# A minibinder for a Microbulbifer DUF411 domain

The surface covered by the binder on this DUF411 domain-containing protein from Microbulbifer is part greasy and part charged. A loop presents proline and leucine, the adjoining helix carries a phenylalanine beside several basic side chains, and neighboring loops supply methionines and an aspartate. All structures and binding effects described here are computed, not measured.

Target sequence: MVVYKHPLCFCCKKWIRYLEEKGLDVQPISRMDMRGVKGHWHLPPGMTSCHTAVWRQQYVFEGHVPARYIRRFLLDPPPGALGLAVPGMPVGSPGMYDGKTFEPYTIYLLLRDGDYRYYTRVEAPE

Starting binder, 84 residues: GEEDDKKLREALEKIADELEELFEENGLSDNQNSMKIYVFDDGSQYFVFYVRGPEREELFERIKEIIEKYLKGFPVRKIRFVKQ

The binder lays its first helix across target P7, L8, F10 and M32, while the following loop reaches target K14, M96 and D98. Each round mutates the template, the best design so far, and is judged against it.

## Round 1: A16Q, L19K, M35L

With A16Q, L19K and M35L entered, predicted affinity worsens, and no reliable pose emerges. In the template's first helix, A16 rests on target L8 and F10, and L19 on F10. Binder M35, in the first strand, has no stable contact. Longer, polar side chains plausibly fit this hydrophobic patch poorly.

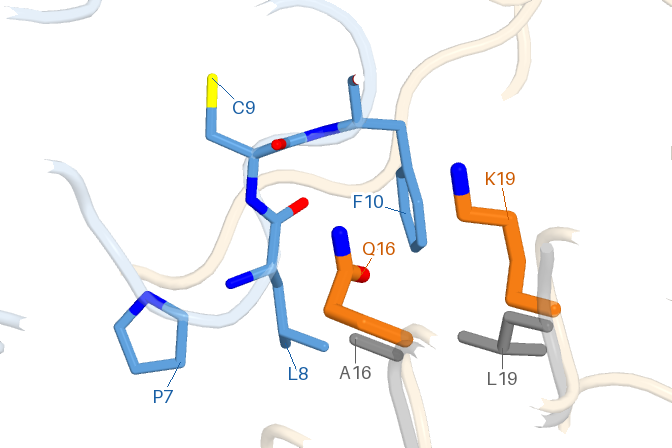
A16Q and L19K, overlaid on the template's pose near target L8 and F10, with old side chains gray, new ones orange and target residues blue. Throughout, dashed lines are the polar contacts of just the one model drawn; the text goes by what most predictions agree on, which may be fewer bonds.

## Round 2: E13D, F23S

The binding outlook for E13D with F23S is likely negative. Binder E13 lies against target P7 and hydrogen-bonds to target S30, while binder F23 meets target F10. Aspartate keeps the charge on a shorter arm, whereas serine gives up an entire aromatic ring. The variant's placement is uncertain, and this round cannot separate the two effects.

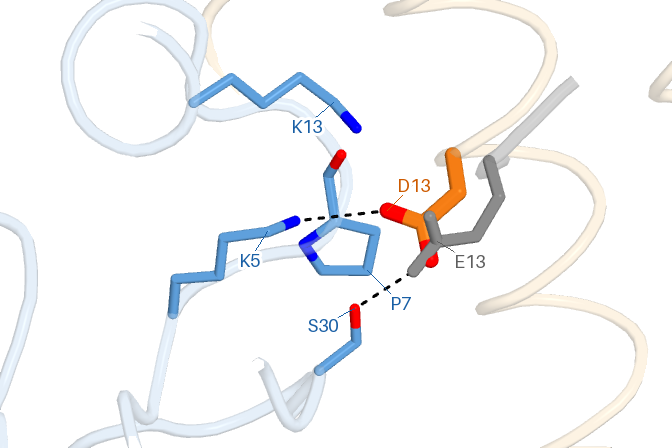
E13D beside target K5, P7, K13 and S30.

## Round 3: E13S, D17W, F49Y

On this target, E13S, D17W and F49Y are a probable impairment, leaving the docking unresolved. Serine may be too short to bond with target S30, and tryptophan cannot replace binder D17's salt bridge to target K13. Binder F49, in the second strand, only grazes target L8. Losing acids beside a basic surface is a plausible cost.

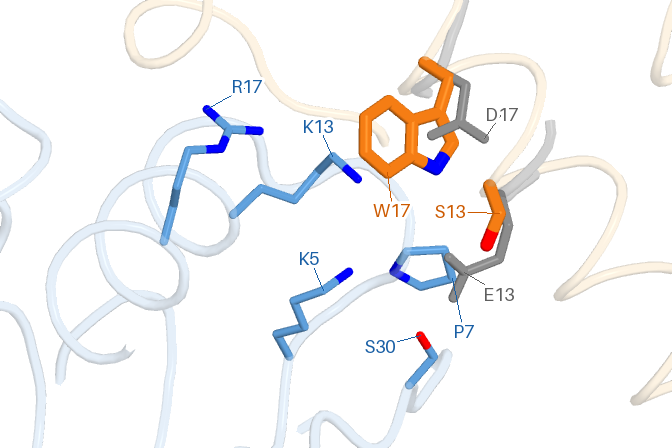
E13S and D17W, overlaid on the template's pose near target P7, K13 and S30.

## Round 4: L12G, L19F, N31E, F49T

What L12G, L19F, N31E and F49T produce is weaker predicted binding, without a dependable pose. Glycine removes the leucine covering target P7, L8 and M32. Binder N31 lies against target M96 and D98, where glutamate could repel the aspartate. The other mutations add bulk at target F10 and remove it near target L8, so several causes are possible.

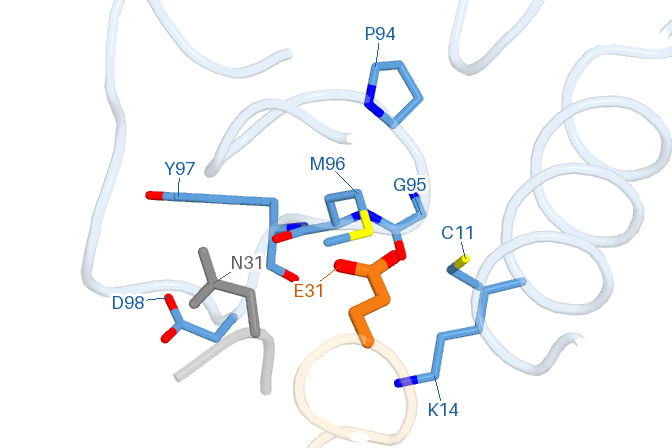
N31E, overlaid on the template's pose near target K14, M96 and D98.

## Round 5: L8V, E20A, M35Q

Applied to the template, L8V, E20A and M35Q are predicted to disfavor binding. Binder L8 touches target M32, and valine has less reach. Binder E20 leans on target F10 and pairs with target R17, a salt bridge alanine cannot make. M35Q alters a position without lasting contact. No trustworthy pose shows which change matters.

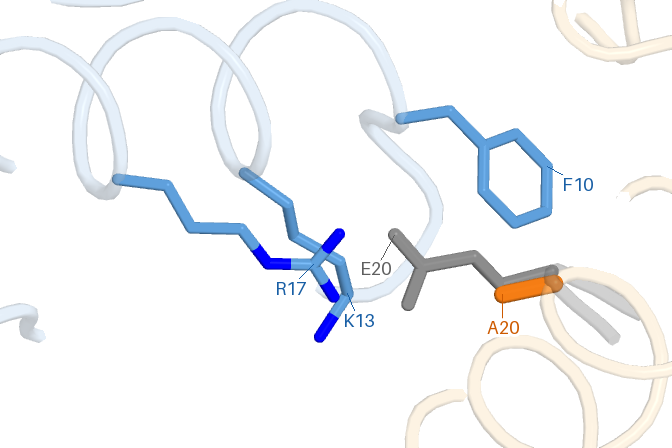
E20A beside target F10, K13 and R17.

## Round 6: R9Q, E13K

With R9Q and E13K entered, computed affinity falls and the binder's position becomes uncertain. Binder R9 lies along target S30 and M32, which the shorter glutamine may cover less well. E13K puts a positive charge near target K5 and K13, inviting repulsion.

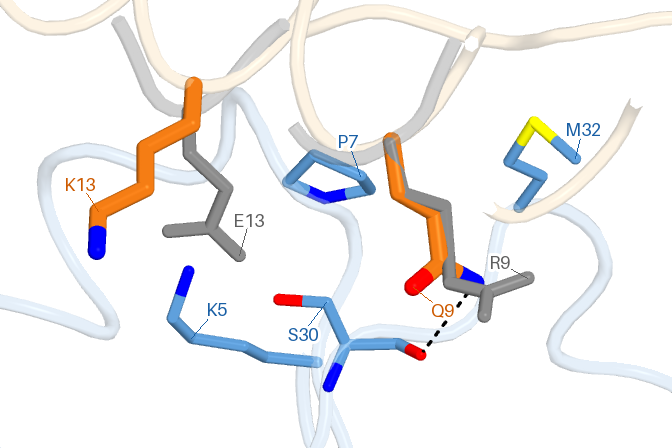
R9Q and E13K beside target K5, P7, S30 and M32.

## Round 7: E20D, Q32K, N33V

The binding outlook for E20D, Q32K and N33V is likely positive. Binder D20 keeps contact with target F10 and adds target K13, while the salt bridge to target R17 passes to binder E24. Binder V33, in the first strand, settles on F10 where asparagine had no stable contact, a sensible match of nonpolar surfaces.

Binder K32 loses glutamine's faint contact with target D98, and binder I15 leaves target L8. Fuller coverage of target F10 may explain the gain. All three mutations enter the template.

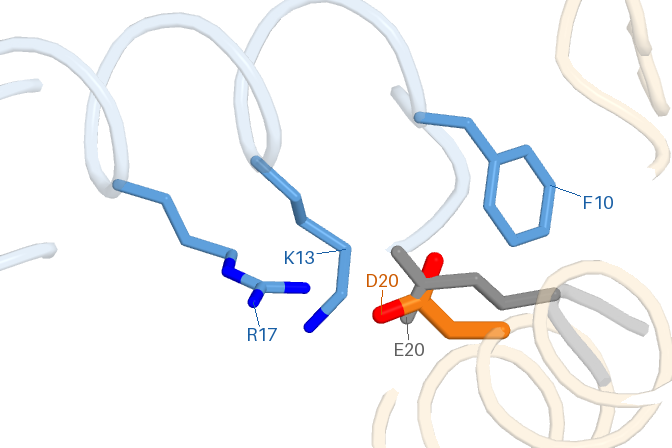
E20D beside target F10, K13 and R17.

## Round 8: L8D, E13Q, D17I

L8D, E13Q and D17I are a probable severe impairment, with no credible docking. Binder E13 now pairs with target K5, and binder D17 with target K13. Neutral replacements forfeit these salt bridges, while L8D sets a charge against the nonpolar target M32.

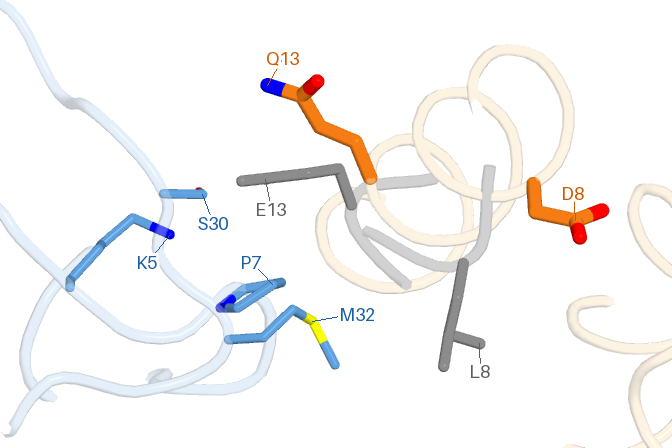
E13Q and L8D, overlaid on the template's pose near target K5, S30 and M32.

## Round 9: L12I, E13R, D20A

L12I, E13R and D20A produce much weaker predicted binding and no settled pose. Isoleucine branches closer to the backbone than leucine, which may disturb the fit against target P7, L8 and M32. Arginine reverses the charge facing target K5, and alanine removes the acid lying against target K13.

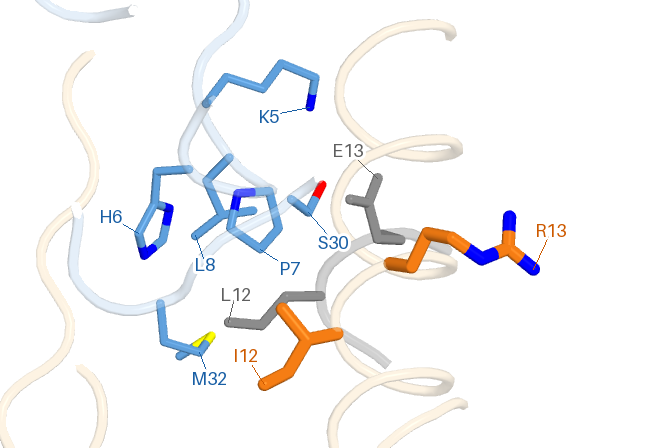
L12I and E13R, overlaid on the template's pose near target K5, P7, L8 and M32.

## Round 10: R9M, S29P, F49H

Applied to the template, R9M, S29P and F49H strongly disfavor binding in the model, which cannot place the variant reliably. Binder S29 hydrogen-bonds to target K14 through the backbone, and proline could distort that loop. Methionine removes arginine's charged tip near target S30 and M32, and histidine adds polarity near target L8.

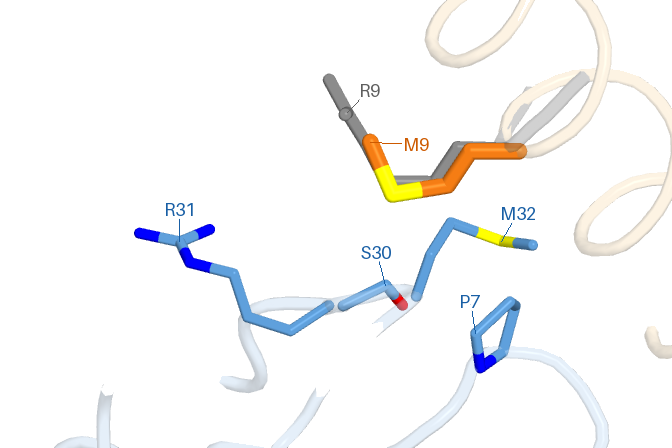
R9M beside target P7, S30, R31 and M32.

## Round 11: A16G, N31S

With A16G and N31S entered, predicted affinity improves. Alanine's packing on target L8 and F10 gives way to light contact with target P7, L8, F10 and K13. Binder position 31 brushes target F10 both before and after.

Elsewhere, binder E13 gains a salt bridge to target K13, and binder I15 replaces L12 on target L8. Glycine may let the helix reseat, although the local contacts do not explain the gain. Both mutations are kept.

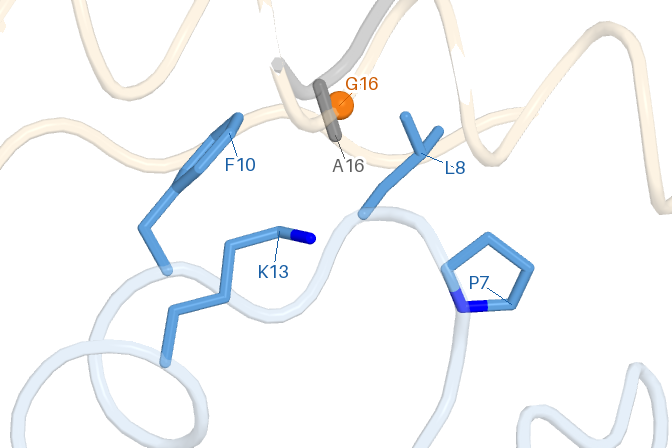
A16G beside target P7, L8, F10 and K13.

## Round 12: L8H, R9Y, F23W

The binding outlook for L8H, R9Y and F23W is likely very negative, and the pose is indeterminate. Rigid rings replace the flexible binder L8 and R9 against target M32, and a larger ring faces target F10. Crowding is a reasonable guess.

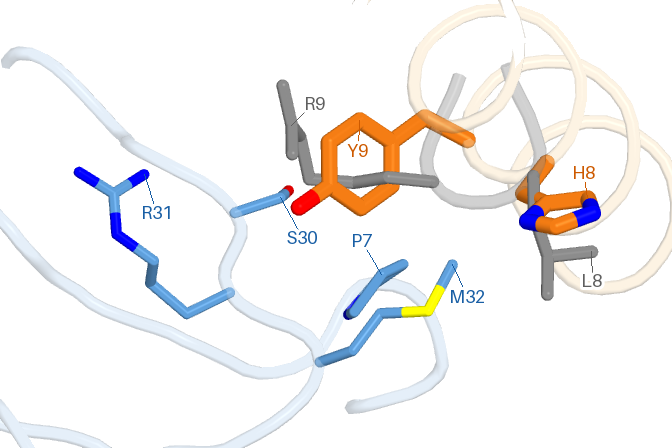
R9Y and L8H beside target P7, S30 and M32.

## Round 13: I15Y, L19D, S29Q

I15Y, L19D and S29Q are a probable major impairment, yielding no convincing complex. Tyrosine may overfill the space at target L8, and aspartate puts a charge where leucine covered target F10. Glutamine's effect on the backbone bond to target K14 is unclear.

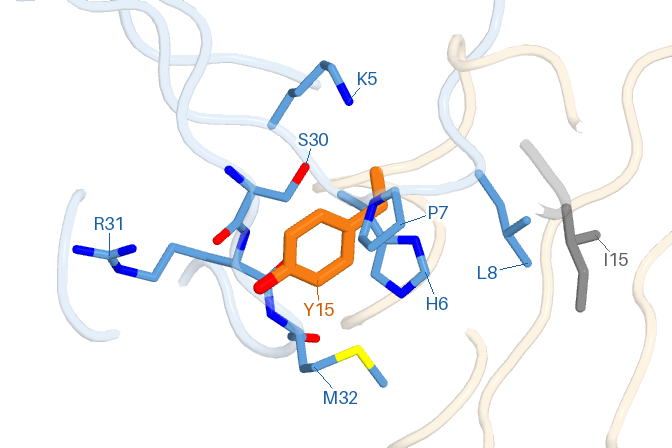
I15Y, overlaid on the template's pose near target P7, L8 and M32.

## Round 14: E13D, D30A, I37V, V82I

What E13D, D30A, I37V and V82I produce is tighter predicted binding, and all four are retained. Binder D13 still meets target P7 and hydrogen-bonds to target S30, but loses the salt bridges to target K5 and K13. D30A drops a glancing contact with target K14, and binder strand positions 37 and 82 have no stable contact before or after.

These contacts do not account for the improvement. Aspartate's tolerance here points to F23S as the liability in round 2, though the templates differ.

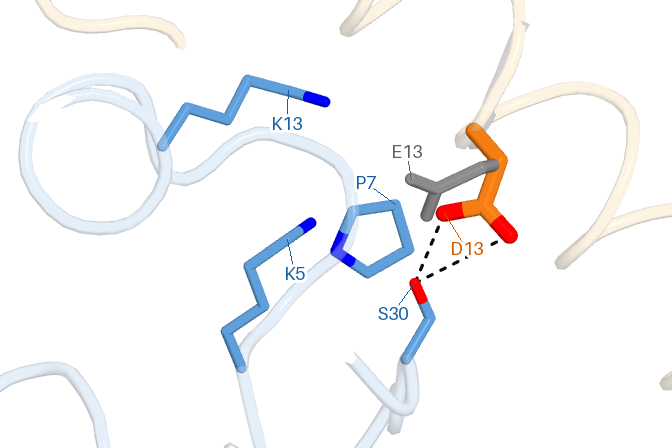
E13D beside target K5, P7, K13 and S30.

## Round 15: E24A, S29D, M35A

Applied to the template, E24A, S29D and M35A are predicted to favor binding. Binder D29 turns a hydrogen bond with target K14 into a salt bridge and also touches target D98. Binder A35 nestles against target L8, which methionine only skimmed.

Binder A24 gives up the salt bridge to target R17, but binder A30 now meets target F10 and K14, and binder S31 meets target M96. A more closely seated loop may outweigh the loss. All three mutations carry forward.

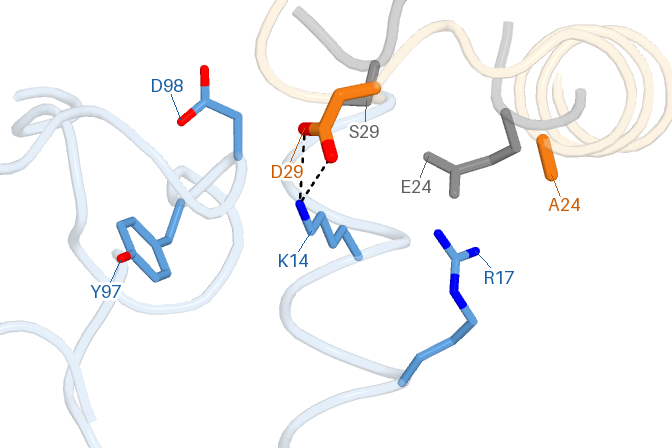
S29D and E24A beside target K14, R17, Y97 and D98.

## Round 16: D20E, K32N, P54V

With D20E, K32N and P54V entered, predicted affinity drops sharply and no clear pose remains. In this template, binder D20 lies against target K13 and pairs with target R17, while binder K32 pairs with target D98. Asparagine cannot form that salt bridge, and glutamate, though present in the starting design, may now overreach. Binder P54 has no stable target contact but could shape its own loop.

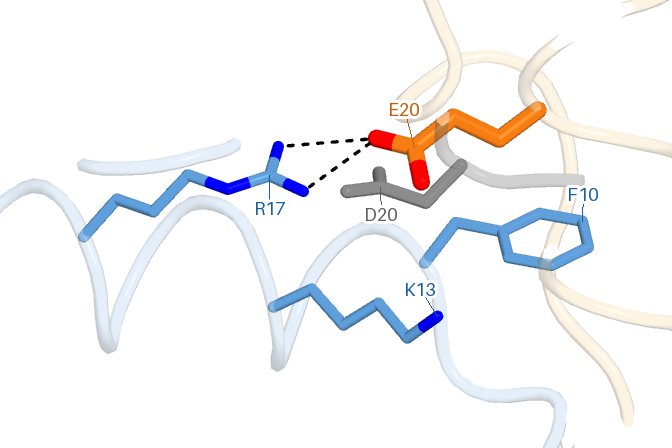
D20E beside target F10, K13 and R17.

## The resulting design

The best design is the round 15 variant, which accumulates the mutations of rounds 7, 11, 14 and 15. It is predicted to bind far better than the start, with a confidently modelled interface.

Final binder: GEEDDKKLREALDKIGDELDELFAENGLDASKVSAKVYVFDDGSQYFVFYVRGPEREELFERIKEIIEKYLKGFPVRKIRFIKQ

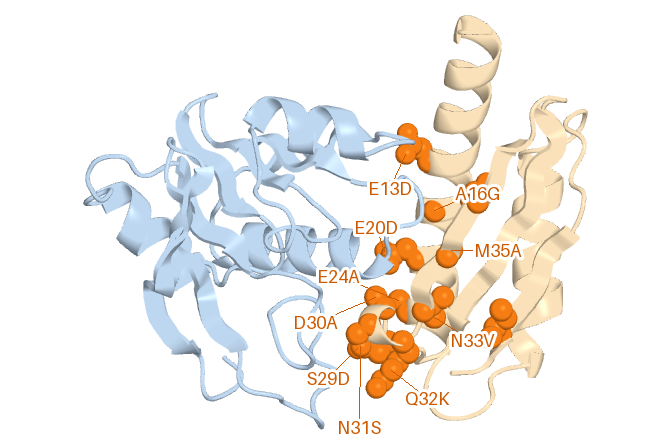
The whole final complex, with the target pale blue, the binder pale orange and side chains that differ from the start as orange spheres.

## What the predictions favor

Because mutations always come in groups, each preference is an inference. The predictions favor a nonpolar enclosure for target F10, built from binder L19, F23, A30, V33 and F49. Target L8 is covered by binder I15, A35, V37 and F47, while binder L12 spans target P7 and M32 and binder R9 lies along target S30 and M32. Small residues appear to suit binder positions 16, 31 and 35.

Around this center, the favored design matches charges. Binder D17, D20 and D29 face target K13, R17 and K14 respectively, and binder K32 faces target D98. Binder position 13 appears to prefer an acid able to hydrogen-bond to target S30.

The predictions argue against neutralizing or reversing the acids at binder positions 13, 17 and 20, placing charge at 19, stripping the side chains from 12 or 23, and adding large rings at 8, 9 or 15.